The target is a GAF domain-containing protein from Hymenobacteraceae.

Target sequence: MVELLNSKLEVTWSAEEKTILDAAVALAEESHQPTFIRDVLLFLYQHSRAKFILVSRKGPQPEEMTSLGLLVDGTLTFEQITYSLAGTPCELVQKHEICYFPRDTQALFPTDEYLSLYGIDSYFGAPLLNATGEVTGLVTLMHQEPLANPTLIELILSILSPPLEELLEASA

Starting minibinder: MELYLLGGLVELPPDITLREAREIFRANKRATRENGSKEELYRFYISYYQLRREIRRRIRRAQ

Predicted complex (target, then binder):
């Protein structure tokens, strides 16, 4: 079943959520650090335990993305991987919206060989935008079961996406 | 179109651009960090993200 997240601003948050939001803002304020993408990936892993977490930018071809940082089972790698959006959940992200598929991604995207190879069953994607609103990057979490806390991940990304977008714009 | 600034939620023009919204965010970030509570600071960040989403929805509907 495909489920799109509704990223509405919360009026009240729990004490635990406020602690996590405070940490996310503190990280966002350090976005000029050379370790920023690493720190974002580790922060997302801390709160999701997703098997794959990546930050990517538009690749050399229109349908391609290139990873800027990739975390696999909690292990960070900076080897850049260029991959195609065709037939992937990233293609169905409505270019300007966070998209969450809680399960059945292999059935929904049967031509995406990475999903079957790694047993990926859930997908969370968030777009990164330039100043004209075009998608120039993605933050992606992929896991072998539904994410435990997708609403929290959405909230974290509402804080961390703007500094990531500025980083991508500055490096273009 | 709304953004949390020091002192509360502020209405912005319905035709504000993403570039204009970013300039307002940048212009108010230091003051919010230095003079706001922690809650005001993360509401500032979260409301900015929501503002950008609303602007993009408006742009998509116009196309």
């Amino acid at each position: 079943m495909v489920e799109l997240l509704n990223s509405k601003l919360e009026v009240t948050w729990s004490a635990e959520e406020k602690t996590i939001l405070d940490a996310a803002v503190a990280l966002a304020e350090e976005s000029h650090q050379p370790t920023f993408i690493r720190d974002v990936l580790l922060f997302l892993y801390q709160h999701s335990r997703a098997k794959f977490i990546l930050v990517s930018r538009k690749g050399p071809q229109p349908e391609e993305m290139t990873s800027l940082g990739l975390l696999v089972d909690g292990t960070l790698t900076f080897e850049q991987i260029t991959y195609s959006l065709a037939g992937t959940p990233c293609e169905l992200v409505q270019k300007h919206e966070i998209c969450y598929f809680p399960r059945d991604t292999q059935a929904l995207f049967p031509t995406d060989e990475y999903l079957s190879l790694y047993g990926i069953d859930s997908y969370f994607g968030a777009p990164l935008l330039n100043a004209t609103g075009e998608v120039t990057g993605l933050v992606t979490l992929m896991h072998q079961e539904p994410l435990a806390n997708p609403t929290l991940i959405e909230l974290i990304l509402s804080i961390l996406s703007p500094p990531l977008e500025e980083l991508l714009e500055a490096s273009a | 179109m709304e953004l949390y600034l020091l002192g509360g939620l502020v209405e912005l023009p319905p035709d504000i651009t993403l570039r204009e919204a970013r300039e307002i965010f940048r212009a108010n970030k230091r003051a919010t960090r230095e003079n706001g509570s922690k809650e005001e600071l993360y509401r500032f960040y979260i409301s900015y993200y929501q503002l950008r989403r609303e602007i993009r929805r408006r742009i998509r509907r116009a196309q």

All structures here are computed, and the effect of each swap is inferred from the predicted interface, not measured.

## Variant 1: position 22

Q: What does lysine in place of Arg22, in the binder's first helix, do?

A: Predicted affinity increases. Arginine packed against the target's Ala131 and formed a salt bridge with Glu169. Lysine keeps both, adding a salt bridge to Glu165 and a hydrogen bond to the Leu129 backbone. Its compact charged tip probably fits better between this loop and the acidic helix. This variant becomes the parent sequence.

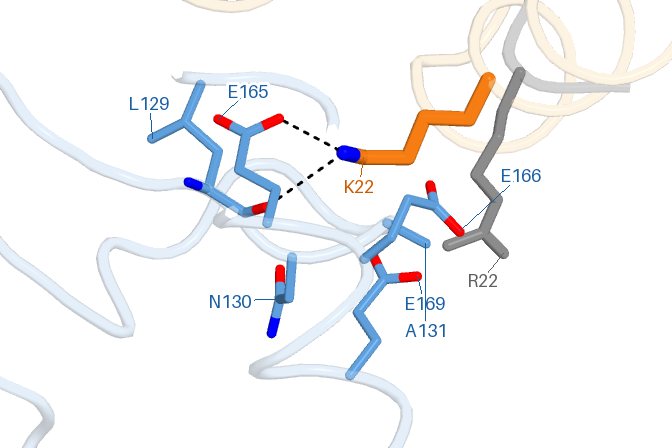
Lysine (orange) in place of Arg22 (gray), with target residues including Leu129, Ala131, Glu165 and Glu169 in blue. In every panel, a dashed line is a polar contact in that particular model; the text follows the consensus of the predictions, so the two can differ.

## Variant 2: positions 46, 48 and 56

Q: How does the second helix take alanine in place of Ile46, glutamate in place of Tyr48 and tyrosine in place of Arg56?

A: This is a far poorer predicted binder, with no reliable placement on the target. In the parent sequence, Ile46 packs against the target's Leu9, Trp13 and Leu155, Tyr48 rests on Pro162, and Arg56 pairs with Glu97. Losing any of these could matter.

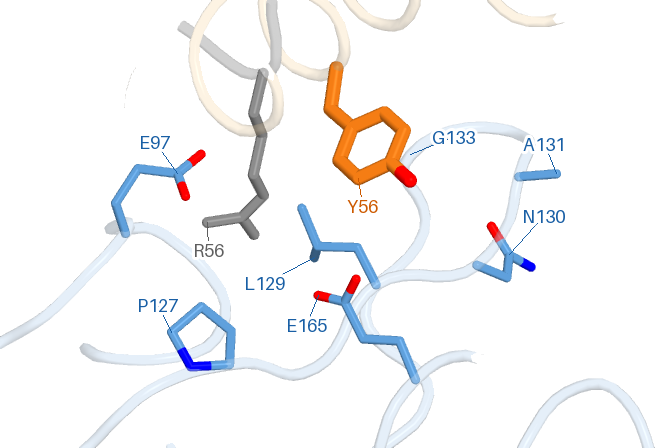
Tyrosine in place of Arg56, with the target's Glu97, Leu129 and Glu165.

## Variant 3: positions 38 and 49

Q: What follows from alanine in place of Lys38 and phenylalanine in place of Tyr49?

A: The modelled interaction gets weaker. At the start of the second helix, alanine cannot keep lysine's salt bridge to the target's Asp22. Phenylalanine still packs against the target's Ile98 and Ser158 but loses Ser161. Either loss may be responsible.

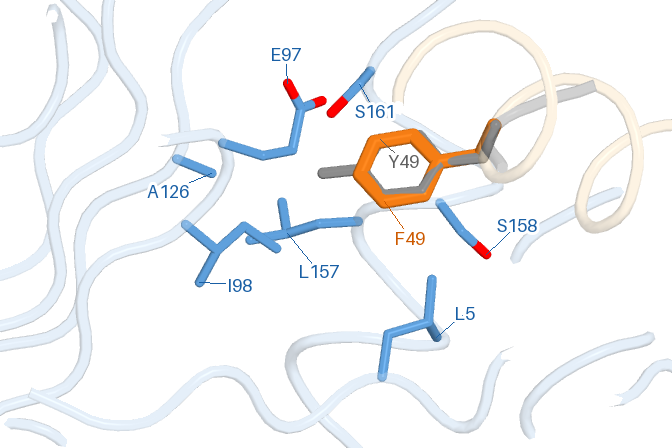
Phenylalanine in place of Tyr49, with the target's Ile98, Ser158 and Ser161.

## Variant 4: position 57

Q: What about phenylalanine in place of Arg57, late in the second helix?

A: Predicted affinity is essentially unchanged. Arginine only grazed the target's Glu97 and phenylalanine finds no lasting partner, so little seems lost or gained. Arg57 stays.

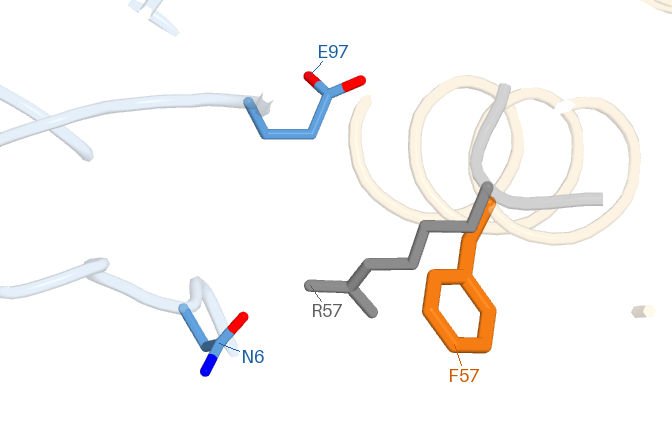
Phenylalanine in place of Arg57, with the target's Asn6 and Glu97.

## Variant 5: positions 18 and 56

Q: How does the binder fare with lysine in place of both Leu18 and Arg56?

A: It performs about the same in silico, though its pose shifts. Lys18 gives up packing on the target's Leu129 and gains a salt bridge to Glu169. Lys56 trades the target's Glu97 for Glu165, while the binder's Lys22 loses its backbone hydrogen bond. Gains and losses appear to cancel, and neither swap is kept.

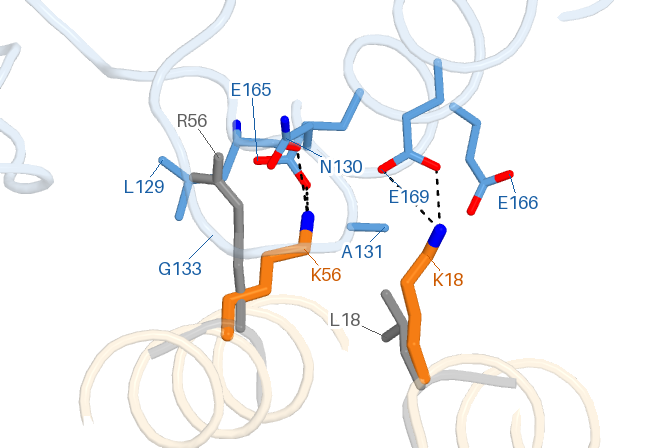
Lysines in place of Leu18 and Arg56, with the old binder laid onto the new pose, by the target's Leu129, Glu165 and Glu169.

## Variant 6: positions 25, 46 and 57

Q: What comes of serine in place of Phe25, valine in place of Ile46 and phenylalanine in place of Arg57?

A: Predicted affinity decreases sharply. Serine loses the first helix's packing on the target's Pro162, and the shorter valine reaches the target's Leu9 and Trp13 but not Leu155. Since Phe57 alone was neutral, the reduced hydrophobic contact is the likelier cause.

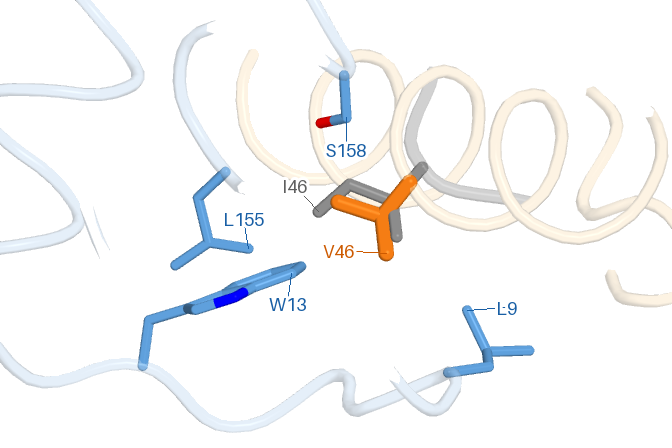
Valine in place of Ile46, with the target's Leu9, Trp13 and Leu155.

## Variant 7: positions 18, 49 and 53

Q: What happens with methionine in place of Leu18, arginine in place of Tyr49 and glutamate in place of Arg53?

A: The modelled interaction gets stronger. Arg49 keeps packing on the target's Ile98, hydrogen-bonds to Ser158 and takes over the salt bridge to Glu154 that Arg53 had made. Glu53 lies near the target's like-charged Glu97, and Met18 trades the target's Leu129 for Gly133. Arg49 plausibly helps, though no swap is isolated. All three enter the parent sequence.

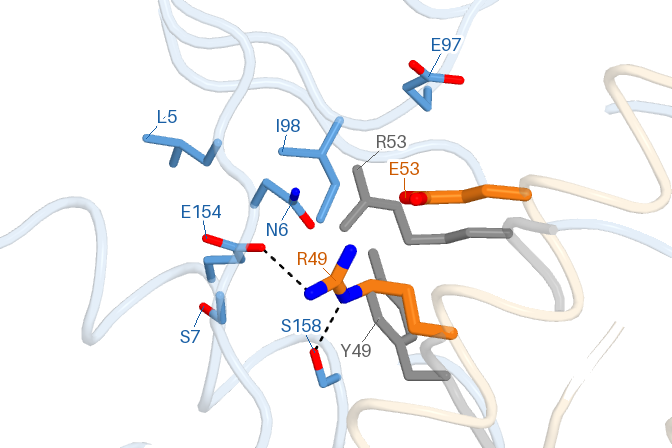
Arginine in place of Tyr49 and glutamate in place of Arg53, with the target's Glu97, Glu154 and Ser158.

## Variant 8: positions 25, 26 and 45

Q: What is the effect of tyrosine in place of Phe25, glutamine in place of Arg26 and asparagine in place of Tyr45?

A: The variant underperforms badly in silico. Tyr25 preserves packing on the target's Pro162, but neutral Gln26 exchanges salt bridges to Glu166 and Glu169 for a hydrogen bond to Glu166. Tyr45 spanned the target's Ser158, Ile159 and Pro162, whereas the small, polar asparagine reaches only Ile159. Lost charge and coverage may both count.

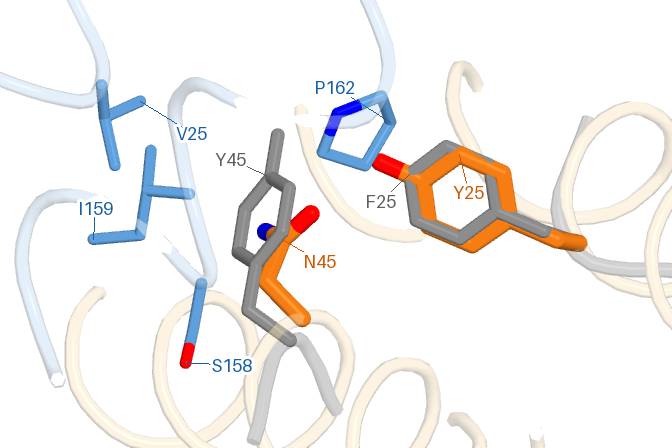
Asparagine in place of Tyr45 and tyrosine in place of Phe25, with the target's Ser158, Ile159 and Pro162.

## Variant 9: positions 53 and 60

Q: What do arginine in place of Glu53 and methionine in place of Arg60 do?

A: Predicted affinity holds roughly steady. Arginine removes the like-charge pairing with the target's Glu97, while methionine, near the binder's end, loses a hydrogen bond to the target's Lys95 backbone. These may offset each other, or both may matter little. The parent sequence stands.

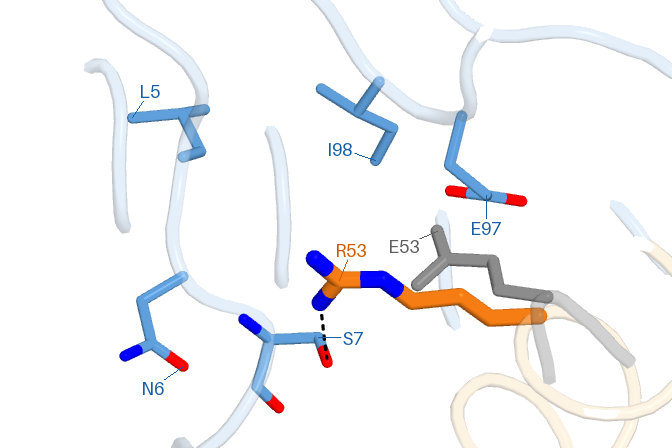
Arginine in place of Glu53, with the target's Glu97 and Ile98.

## Variant 10: positions 33, 41 and 57

Q: How about tyrosine in place of Arg33, phenylalanine in place of Leu41 and asparagine in place of Arg57?

A: Together they are predicted to destabilize the complex greatly. Tyr33 forfeits the salt bridge to the target's Glu29 and joins Phe41 against Val25, while Asn57 has no stable contact. The second helix also loses some packing on the target's Leu9 and Trp13, perhaps because two bulky rings disturb its seating.

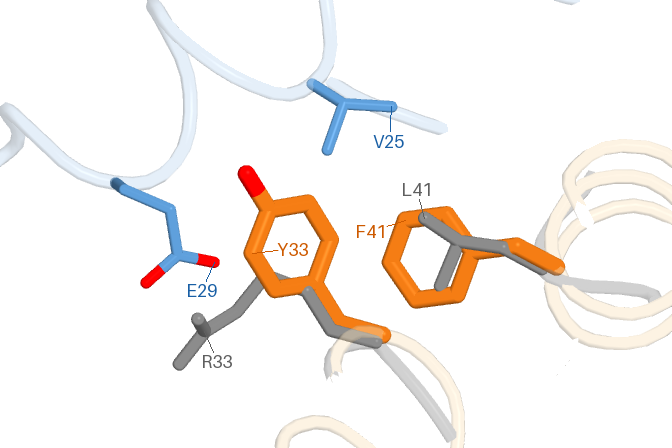
Tyrosine in place of Arg33 and phenylalanine in place of Leu41, with the target's Val25 and Glu29.

## Variant 11: positions 22 and 45

Q: What results from alanine in place of Lys22 and threonine in place of Tyr45?

A: Predicted affinity decreases steeply, and no dependable pose emerges. Alanine cannot form lysine's salt bridges to the target's Glu165 and Glu169, and threonine is probably too short to span Ser158, Ile159 and Pro162. Both helices may lose an anchor at once.

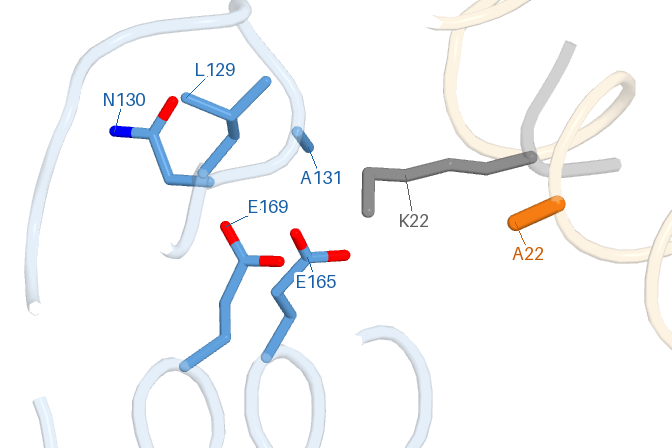
Alanine in place of Lys22, with the target's Leu129, Glu165 and Glu169.

## Variant 12: positions 19, 38 and 57

Q: Where do valine in place of Arg19, tyrosine in place of Lys38 and glutamate in place of Arg57 lead?

A: The modelled interaction gets much weaker. Valine loses Arg19's backbone hydrogen bond and most of its packing with the target's Ala131, and the binder's Lys22 lets go of the same loop. Tyr38 hydrogen-bonds to the target's Asp22 instead of forming a salt bridge, and Glu57 finds no partner. The loosened loop contact is one possible cause.

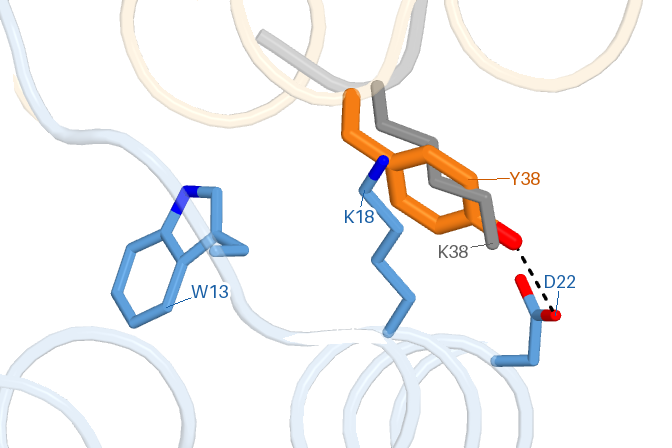
Tyrosine in place of Lys38, with the old binder laid onto the new pose, by the target's Trp13, Lys18 and Asp22.

## Variant 13: position 57

Q: What does glutamate in place of Arg57 do alone?

A: It gives a poorer predicted binder, though less so than variant 12. Arginine only brushed the target's Glu97 and glutamate makes no lasting contact, so direct contacts explain little. Because phenylalanine was tolerated, repulsion from Glu97 is a plausible reason.

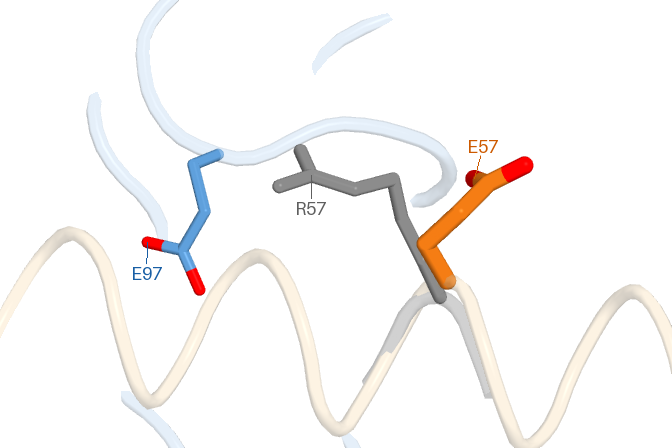
Glutamate in place of Arg57, with the target's Glu97.

## Variant 14: positions 22 and 49

Q: What changes with tyrosine in place of Lys22 and glutamine in place of Arg49?

A: The variant falls far behind in silico. Tyrosine retains only packing on the target's Ala131, and glutamine only packing on Ser158. Their salt bridges to the target's Glu154, Glu165 and Glu169 vanish, suggesting that this acidic helix prefers positive partners.

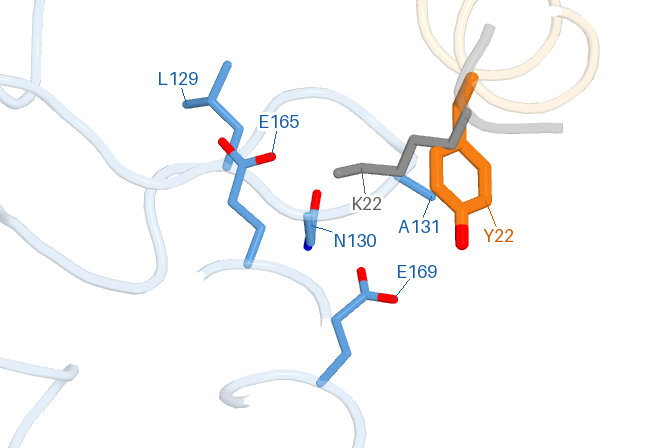
Tyrosine in place of Lys22, with the target's Ala131, Glu165 and Glu169.

## Variant 15: positions 29 and 60

Q: What do tyrosine in place of Lys29 and tryptophan in place of Arg60 bring?

A: The pair is predicted to stabilize the complex. Lys29, in the first helix, had no regular partner, whereas tyrosine packs against and hydrogen-bonds to the target's Glu29. Tryptophan loses arginine's hydrogen bond to the target's Lys95 backbone but still packs on that residue. Either ring may add useful contact, and both join the parent sequence.

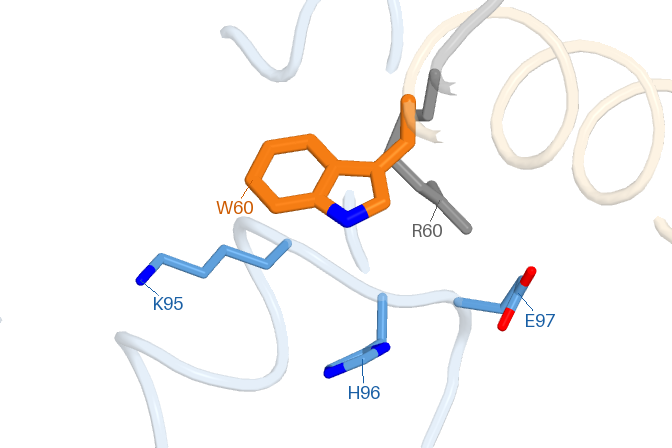
Tryptophan in place of Arg60, with the target's Lys95, His96 and Glu97.

## Variant 16: positions 33 and 46

Q: How does the binder respond to glutamate in place of Arg33 and alanine in place of Ile46?

A: Predicted affinity decreases by a wide margin. Glu33 turns the salt bridge with the target's Glu29 into a meeting of like charges. Alanine loses the target's Trp13 and scarcely reaches Leu9 and Leu155. Repulsion and lost packing probably both contribute.

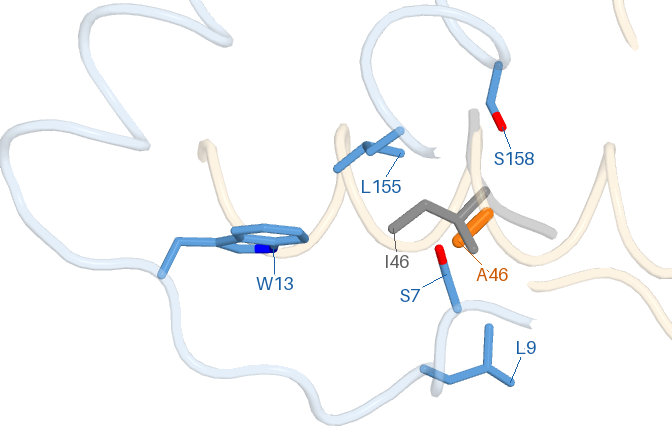
Alanine in place of Ile46, with the target's Leu9, Trp13 and Leu155.

## The resulting design

Variant 15 is the best overall, a far better predicted binder than the start, with a confidently modelled interface. It carries Met18, Lys22, Tyr29, Arg49, Glu53 and Trp60.

Final sequence: MELYLLGGLVELPPDITMREAKEIFRANYRATRENGSKEELYRFYISYRQLREEIRRRIWRAQ

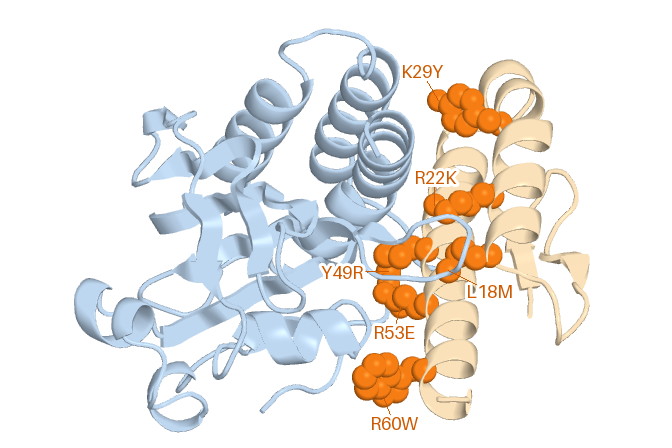
The final complex, with the target pale blue, the binder pale orange and the changed side chains as orange spheres.

## What this target wants

The predictions favor a hydrophobic center on the binder's second helix: Ile46 against the target's Leu9, Trp13 and Leu155, and Tyr45 across Ser158, Ile159 and Pro162. Every variant that shrank either one fared far worse in silico, although always alongside other swaps.

Around this center, they favor positive side chains facing the target's acids: Lys22 toward Glu165, Arg26 toward Glu166, Arg33 toward Glu29, Lys38 toward Asp22 and Arg49 toward Glu154. Of these, only lysine at 22 has a gain shown by a single swap. Aromatic rings at binder positions 29 and 60 are favored as a pair.

The predictions disfavor trimming the center, removing those positive charges, or placing glutamate at binder position 57, which tolerates phenylalanine.